How do you grip a surface that offers so few polar handles? This site on a SpoIIAA-like protein from Bauldia is mostly helical and hydrophobic, with small alanines set among leucines, methionines and aromatic rings. A binder has to match that uneven, oily relief.

The target sequence: MITEIRNLPGRVLGFSLEGTVAAEDYREVLIPTTEAALKEGHKLRLLIVAGPDFKGYAPGAMWDDTAFGFRHFFDFERVAFVCDNEAYTAAVRTVGLLMPAMVRVFAVKDTDEATAWLAE

The starting design, a 94-residue minibinder: SRRRRIRRALRRLYRAARRIYNLLNGDPSDRNERRARRILRRAARRFRRTIEELGHNEEVIAEVGRLAGAVVAEEDDPVLNEAFVAVVPLLLAQ

Every structure and outcome here comes from computational prediction, not measurement. Each variant is built on the current lead, initially the starting design, and compared with it. Residues belong to the binder unless marked as the target's.

Problem: R37, in helix 2, grazes target L97. Should we expect R37→A to boost binding?

Solution: No, expect a decline. The variant has no reliable predicted pose, which the loss of so light a contact hardly explains.

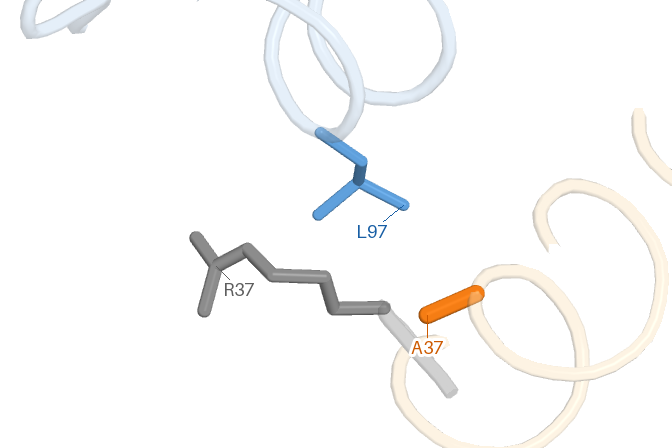
R37→A beside target L97, with the old side chain gray, the new one orange and the target blue. These views use one predicted model apiece and draw its polar contacts as dashes; the description keeps to bonds found in a majority of the models.

Problem: E82, in helix 4, brushes target Y88. Does E82→Y make a better predicted binder?

Solution: No, it is predicted to be poorer, with no dependable placement. A rigid ring may fit badly where flexible glutamate sits.

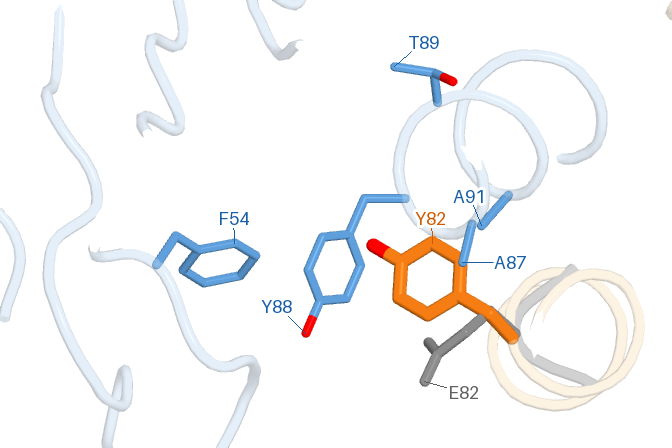
E82→Y on the earlier pose, near target F54, A87 and Y88.

Problem: L90, in helix 4, rests against target L98. What does L90→F do to modelled binding?

Solution: It weakens predicted binding and leaves the pose uncertain. Both side chains are hydrophobic, so size or shape is the likelier trouble.

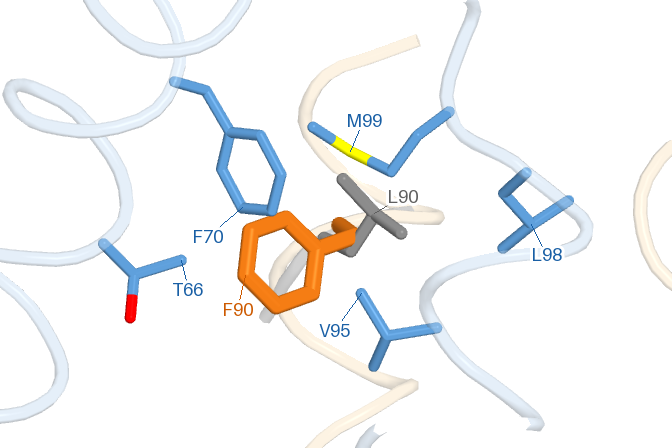
L90→F on the earlier pose, near target F70, L98 and M99.

Problem: Y21, in helix 1, lies against target A90, and A83, in helix 4, against target A91. Should Y21→T + A83→P boost predicted binding?

Solution: No, expect little change, so the lead stays. T21 only skims target A90 and T94, while P83 meets both as well as target A91. One gain may offset the other loss.

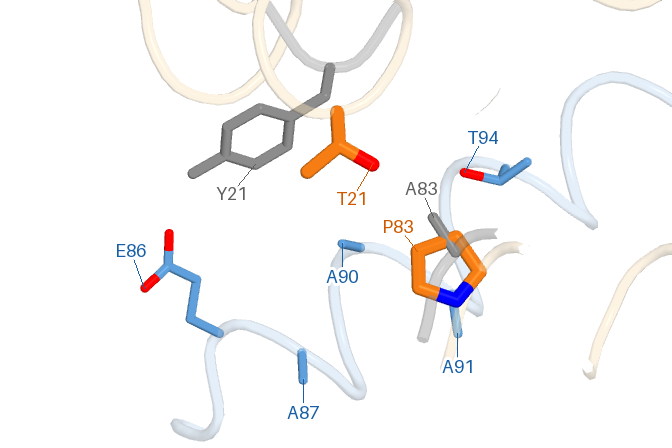
Y21→T + A83→P beside target A90, A91 and T94.

Problem: In helix 4, L90 contacts target L98, while L92 has no consistent partner. Is L90→W + L92→Y expected to beat the current lead?

Solution: No, it ranks lower, and no convincing complex emerges. An aromatic at 90 is again suspect, though Y92 could share the blame.

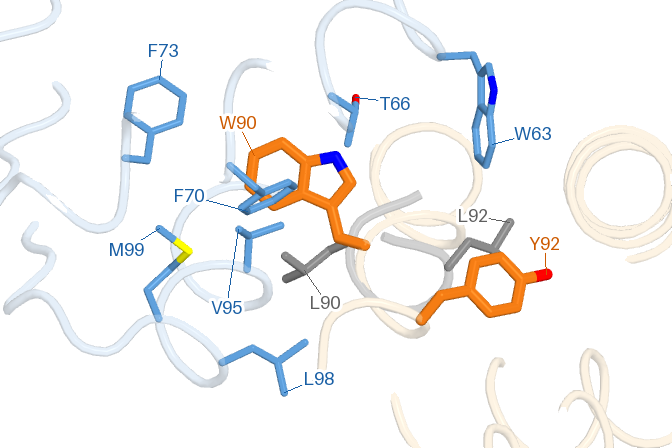
L90→W + L92→Y on the earlier pose, near target W63, F70 and L98.

Problem: I61, in helix 3, grazes target W63, E82 brushes target Y88, and L90 meets target L98. What does I61→R + E82→L + L90→I do?

Solution: Predicted binding holds steady, and the mutations are set aside. In a shifted pose, R61 has no stable partner, L82 reaches target Y57, and I90 nestles among target F73, L98 and M99. A93 gains target F74 while P89 loses target T66, perhaps an even trade overall.

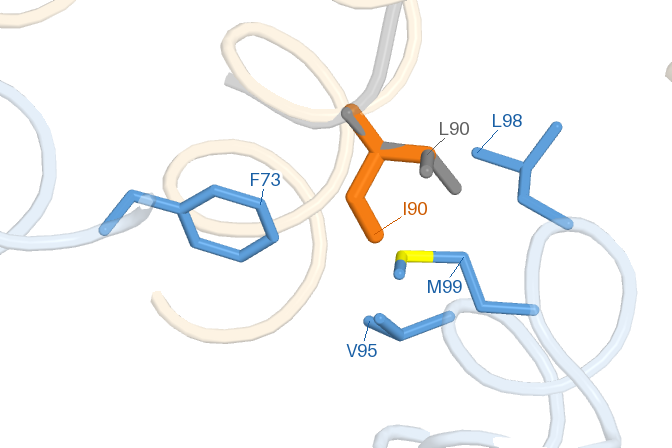
L90→I with the old binder laid onto the new pose, beside target F73, L98 and M99.

Problem: Y21 covers target A90, A44 in helix 2 makes no lasting contact, and I61 skims target W63. Should we expect a boost from Y21→R + A44→E + I61→E?

Solution: No, a decline is predicted, with no trustworthy pose. New charges near an oily surface may be costly to strip of water, but no single mutation can be blamed.

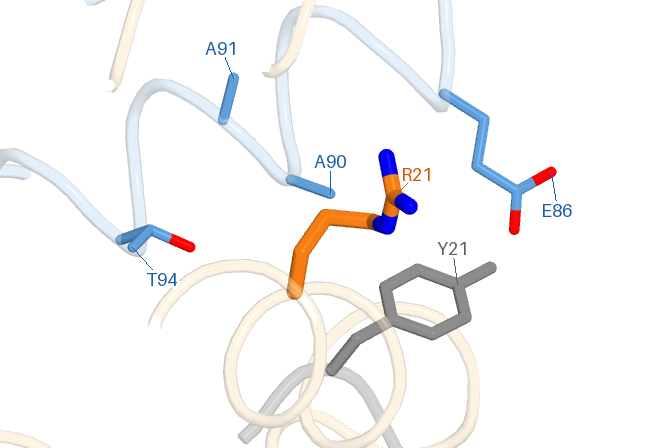
Y21→R near target E86, A90 and T94.

Problem: R37 lightly touches target L97. Is the R37→M version a better predicted binder than the current lead?

Solution: No, it is computed to be poorer, and its placement is unresolved. Since alanine also falls short, arginine's charge or hydrogen bonding may matter more than length alone.

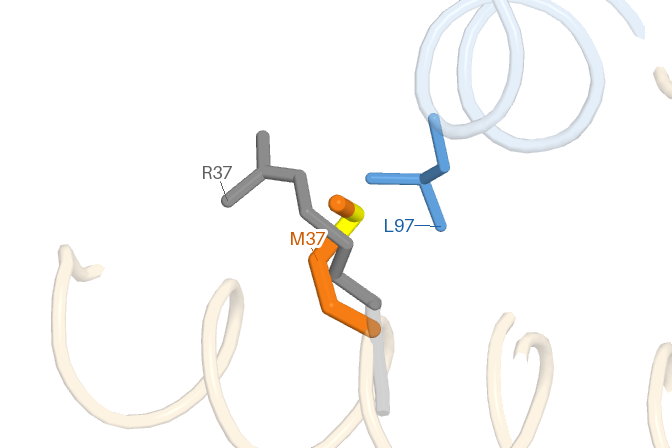
R37→M on the earlier pose, beside target L97.

Problem: L24 in helix 1 and A36 in helix 2 both graze target L97, while A44 lacks a regular partner. What does L24→F + A36→R + A44→K do?

Solution: Nothing notable happens to predicted binding, and the lead stands. The binder sits differently, with F24 against target L97, K44 against target L98 and R36 making no consistent contact. Closer local contact evidently need not improve the whole.

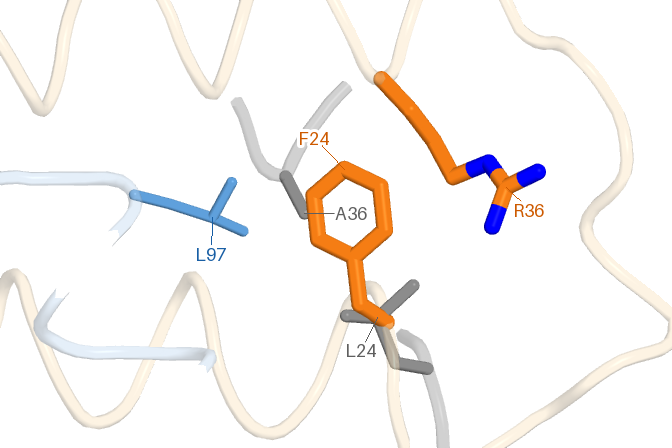
L24→F + A36→R with the old binder laid onto the new pose, beside target L97.

Problem: V87, in helix 4, presses against target L98. Should V87→N boost modelled binding?

Solution: No, expect a decline, with no settled pose. Asparagine probably puts a polar amide against leucine, whose side chain offers no hydrogen bonds in return.

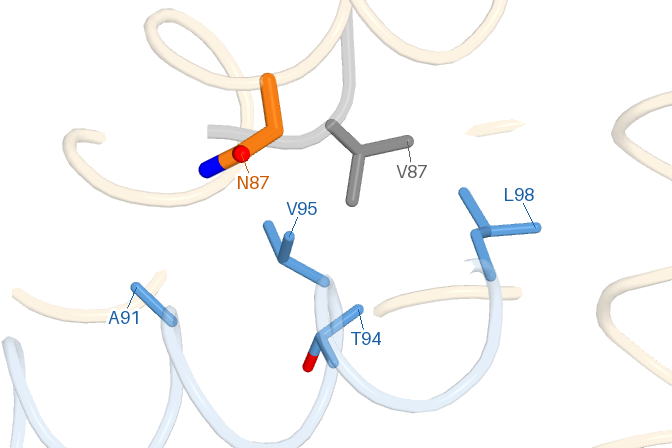
V87→N on the earlier pose, near target T94, V95 and L98.

Problem: In helix 4, V79 meets target A87 and A83 meets target A91. Does V79→W + A83→W make a better predicted binder?

Solution: No, the prediction is poorer and the docking uncertain. Helices approach closely over alanines, so there may be no room for two tryptophans.

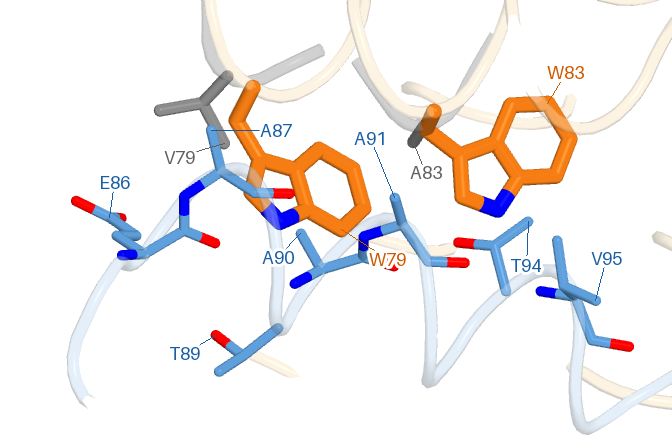
V79→W + A83→W on the earlier pose, near target A87, A90 and A91.

Problem: E33 and R37, in helix 2, both skim target L97. What does E33→V + R37→W do?

Solution: It weakens computed binding and yields no reliable arrangement. That fits the other replacements of R37, although losing E33 may also matter.

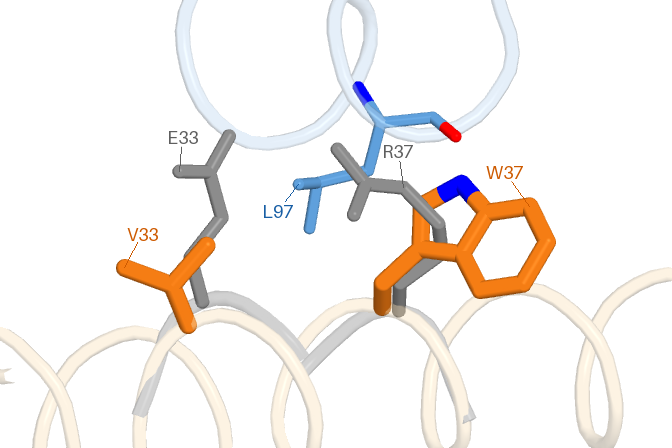
E33→V + R37→W on the earlier pose, beside target L97.

Problem: L40, in helix 2, lies across target L97 and L98. In helix 4, E82 brushes target Y88 and A86 meets target V95. Should we expect L40→W + E82→K + A86→F to help?

Solution: No, expect weaker binding and an undetermined pose. Crowding by the rings or the charge reversal could be responsible.

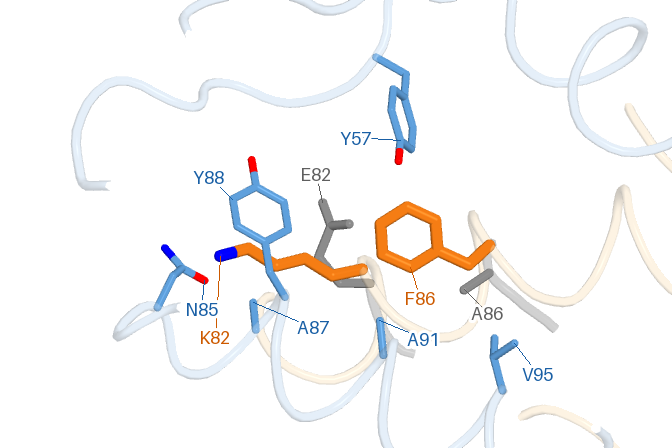
E82→K + A86→F on the earlier pose, near target Y57, Y88 and V95.

Problem: N25, in helix 1, just reaches target E86. Is the N25→L version a better predicted binder?

Solution: Yes, it is predicted to be far better, and becomes the current lead. L25 settles against target E86 and A90. Elsewhere, E33 forms a salt bridge with target R93, A83 gains target V95 and V87 gains target M99, while L90 leaves target L98. Leucine favors helices more than asparagine does and can cover nonpolar atoms, which may seat the whole binder better.

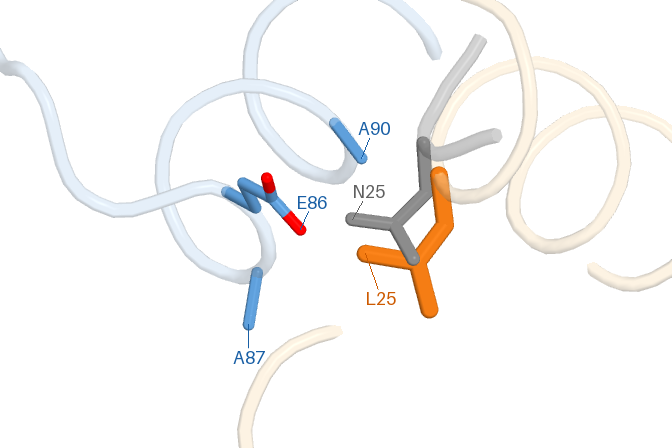
N25→L with the old binder laid onto the new pose, beside target E86, A87 and A90.

Problem: L25 contacts target E86 and A90, and E82 now lies against target Y57 and M62. What does L25→M + E82→F do?

Solution: It sharply weakens predicted binding, so L25 and E82 stay. M25 adds target A87, and F82 trades target M62 for target V92. The pose shifts, and helix 4 gains contacts, but L24 and E33 lose target R93 and L40 loses target T94. Those losses, salt bridge included, may outweigh the gains, and either mutation could be the cause.

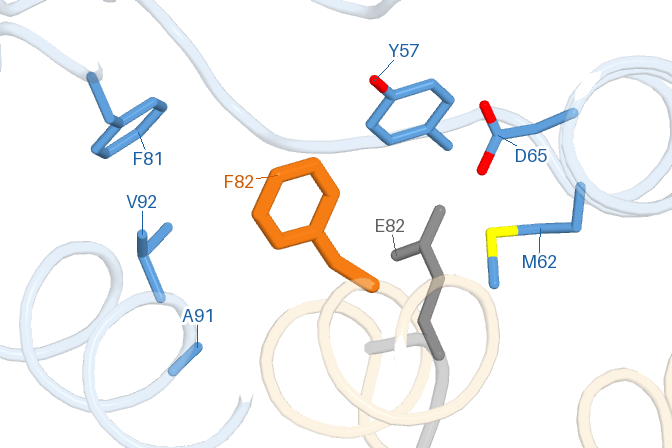
E82→F near target Y57, M62 and V92.

Problem: I20, in helix 1, rests on target T94. A44 grazes target L98, which L91 in helix 4 contacts more fully. Should I20→S + A44→R + L91→I boost predicted binding?

Solution: Yes, a boost is predicted, and all three carry forward. S20 only brushes target T94, I91 keeps target L98, and R44 lies along that leucine and hydrogen bonds to its backbone. V85 also gains target W63. The hydrogen bond is a tempting explanation, but its effect is not isolated.

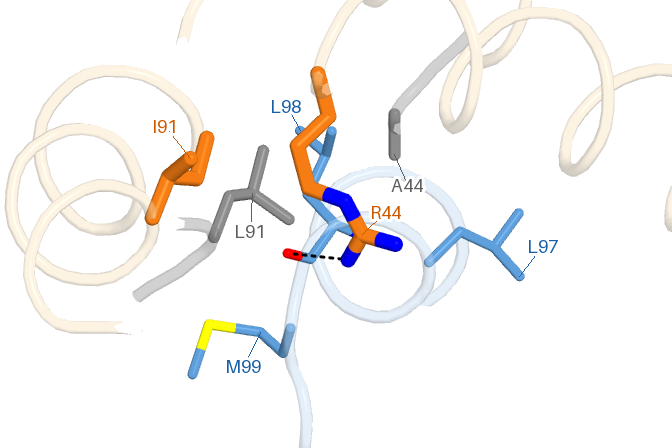
A44→R + L91→I beside target L97, L98 and M99.

Problem: R44 contacts target L98 and bonds to its backbone, while G65, in helix 3, skims target W63. Is R44→A + G65→S expected to bind better than the current lead?

Solution: Yes, it is the better predicted binder and takes the lead. A44 and S65 touch those same partners only lightly. R41 now hydrogen bonds to the backbone of target L97, A86 gains target V95, and A83 moves from that valine to target A91. R44 thus appears dispensable here. Perhaps R41 substitutes for it, or serine steadies helix 3.

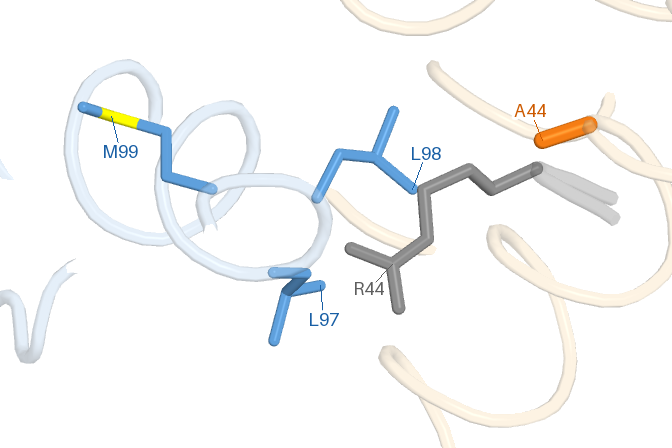
R44→A beside target L97, L98 and M99.

Problem: In helix 4, V79 meets target A87 and Y88, and P89 meets target T66. What does V79→I + P89→A do?

Solution: Modelled binding holds steady, so neither is kept. I79 retains both partners, and A89 contacts target F70. A44 gains target L98 and L90 gains target F74, but A93 loses target F70 and F73, and Q94 also loses the latter. The exchanges plausibly cancel.

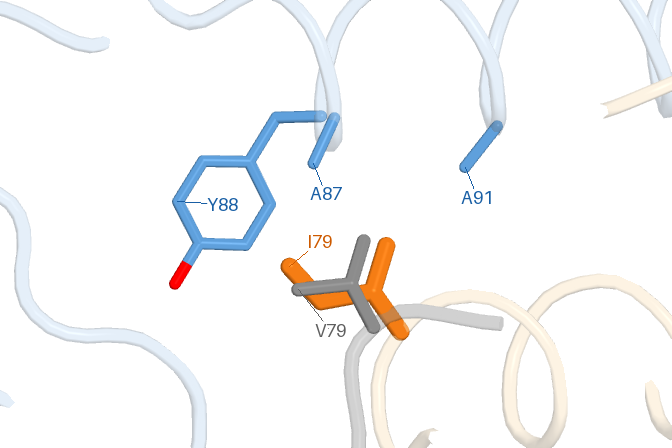
V79→I beside target A87, Y88 and A91.

Problem: S20 grazes target T94 and L97, loop residue P28 rests on target R93, and A93, in helix 4, meets target F70 and F73. Should we expect a boost from S20→I + P28→E + A93→M?

Solution: No, expect a decline. I20 regains target T94, M93 keeps both rings, and E28 only skims target R93 and V105. The backbones of L24 and D27 gain hydrogen bonds to target R93, and L90 regains target L98. However, L40 loses target T94, P89 loses target T66, and R41 loses its bond to target L97. Removing proline may loosen the loop, but the contacts single out no cause.

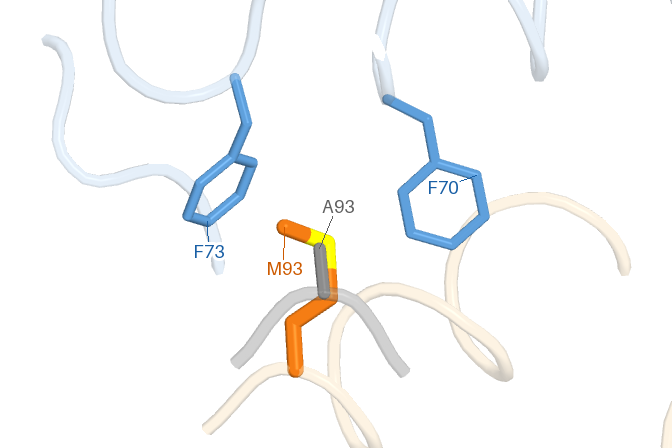
A93→M beside target F70 and F73.

The best design carries I20→S + N25→L + G65→S + L91→I and is predicted to bind far better than the start, with a confidently modelled interface.

Its sequence: SRRRRIRRALRRLYRAARRSYNLLLGDPSDRNERRARRILRRAARRFRRTIEELGHNEEVIAEVSRLAGAVVAEEDDPVLNEAFVAVVPLILAQ

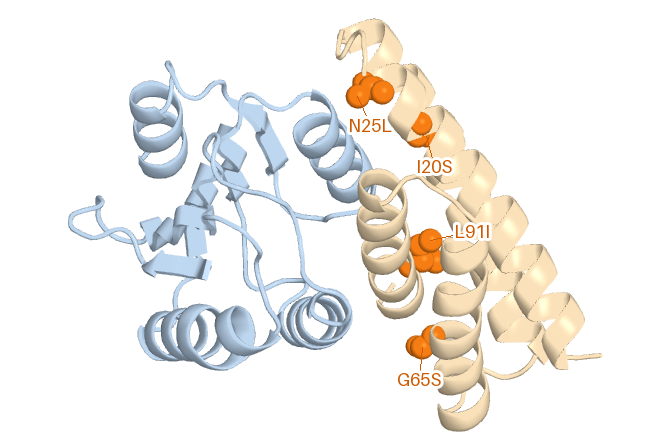
The final complex, with the target pale blue, the binder pale orange and side chains that differ from the start as orange spheres.

For this target, the predictions favor a close-fitting, mostly aliphatic face. The clearest preference is leucine at 25, over target E86, A87 and A90, with Y21 alongside. Helix 4 carries much of the interface through compact side chains: V79, A83, A86 and V87 follow the target helix from its A87 to its L98, while V85, P89, L90 and A93 cover the neighboring patch of aromatics and methionines. L40 and I91 close around target L98.

Polar contacts complete the modelled fit, with R41, E82 and Q94 hydrogen bonding to the target's backbone. The predictions also favor keeping arginine at 37, against target L97. They disfavor a polar amide at 87, aromatic rings at 82 or 90 and, on the less certain evidence of combined mutations, large rings at 40, 79, 83 and 86.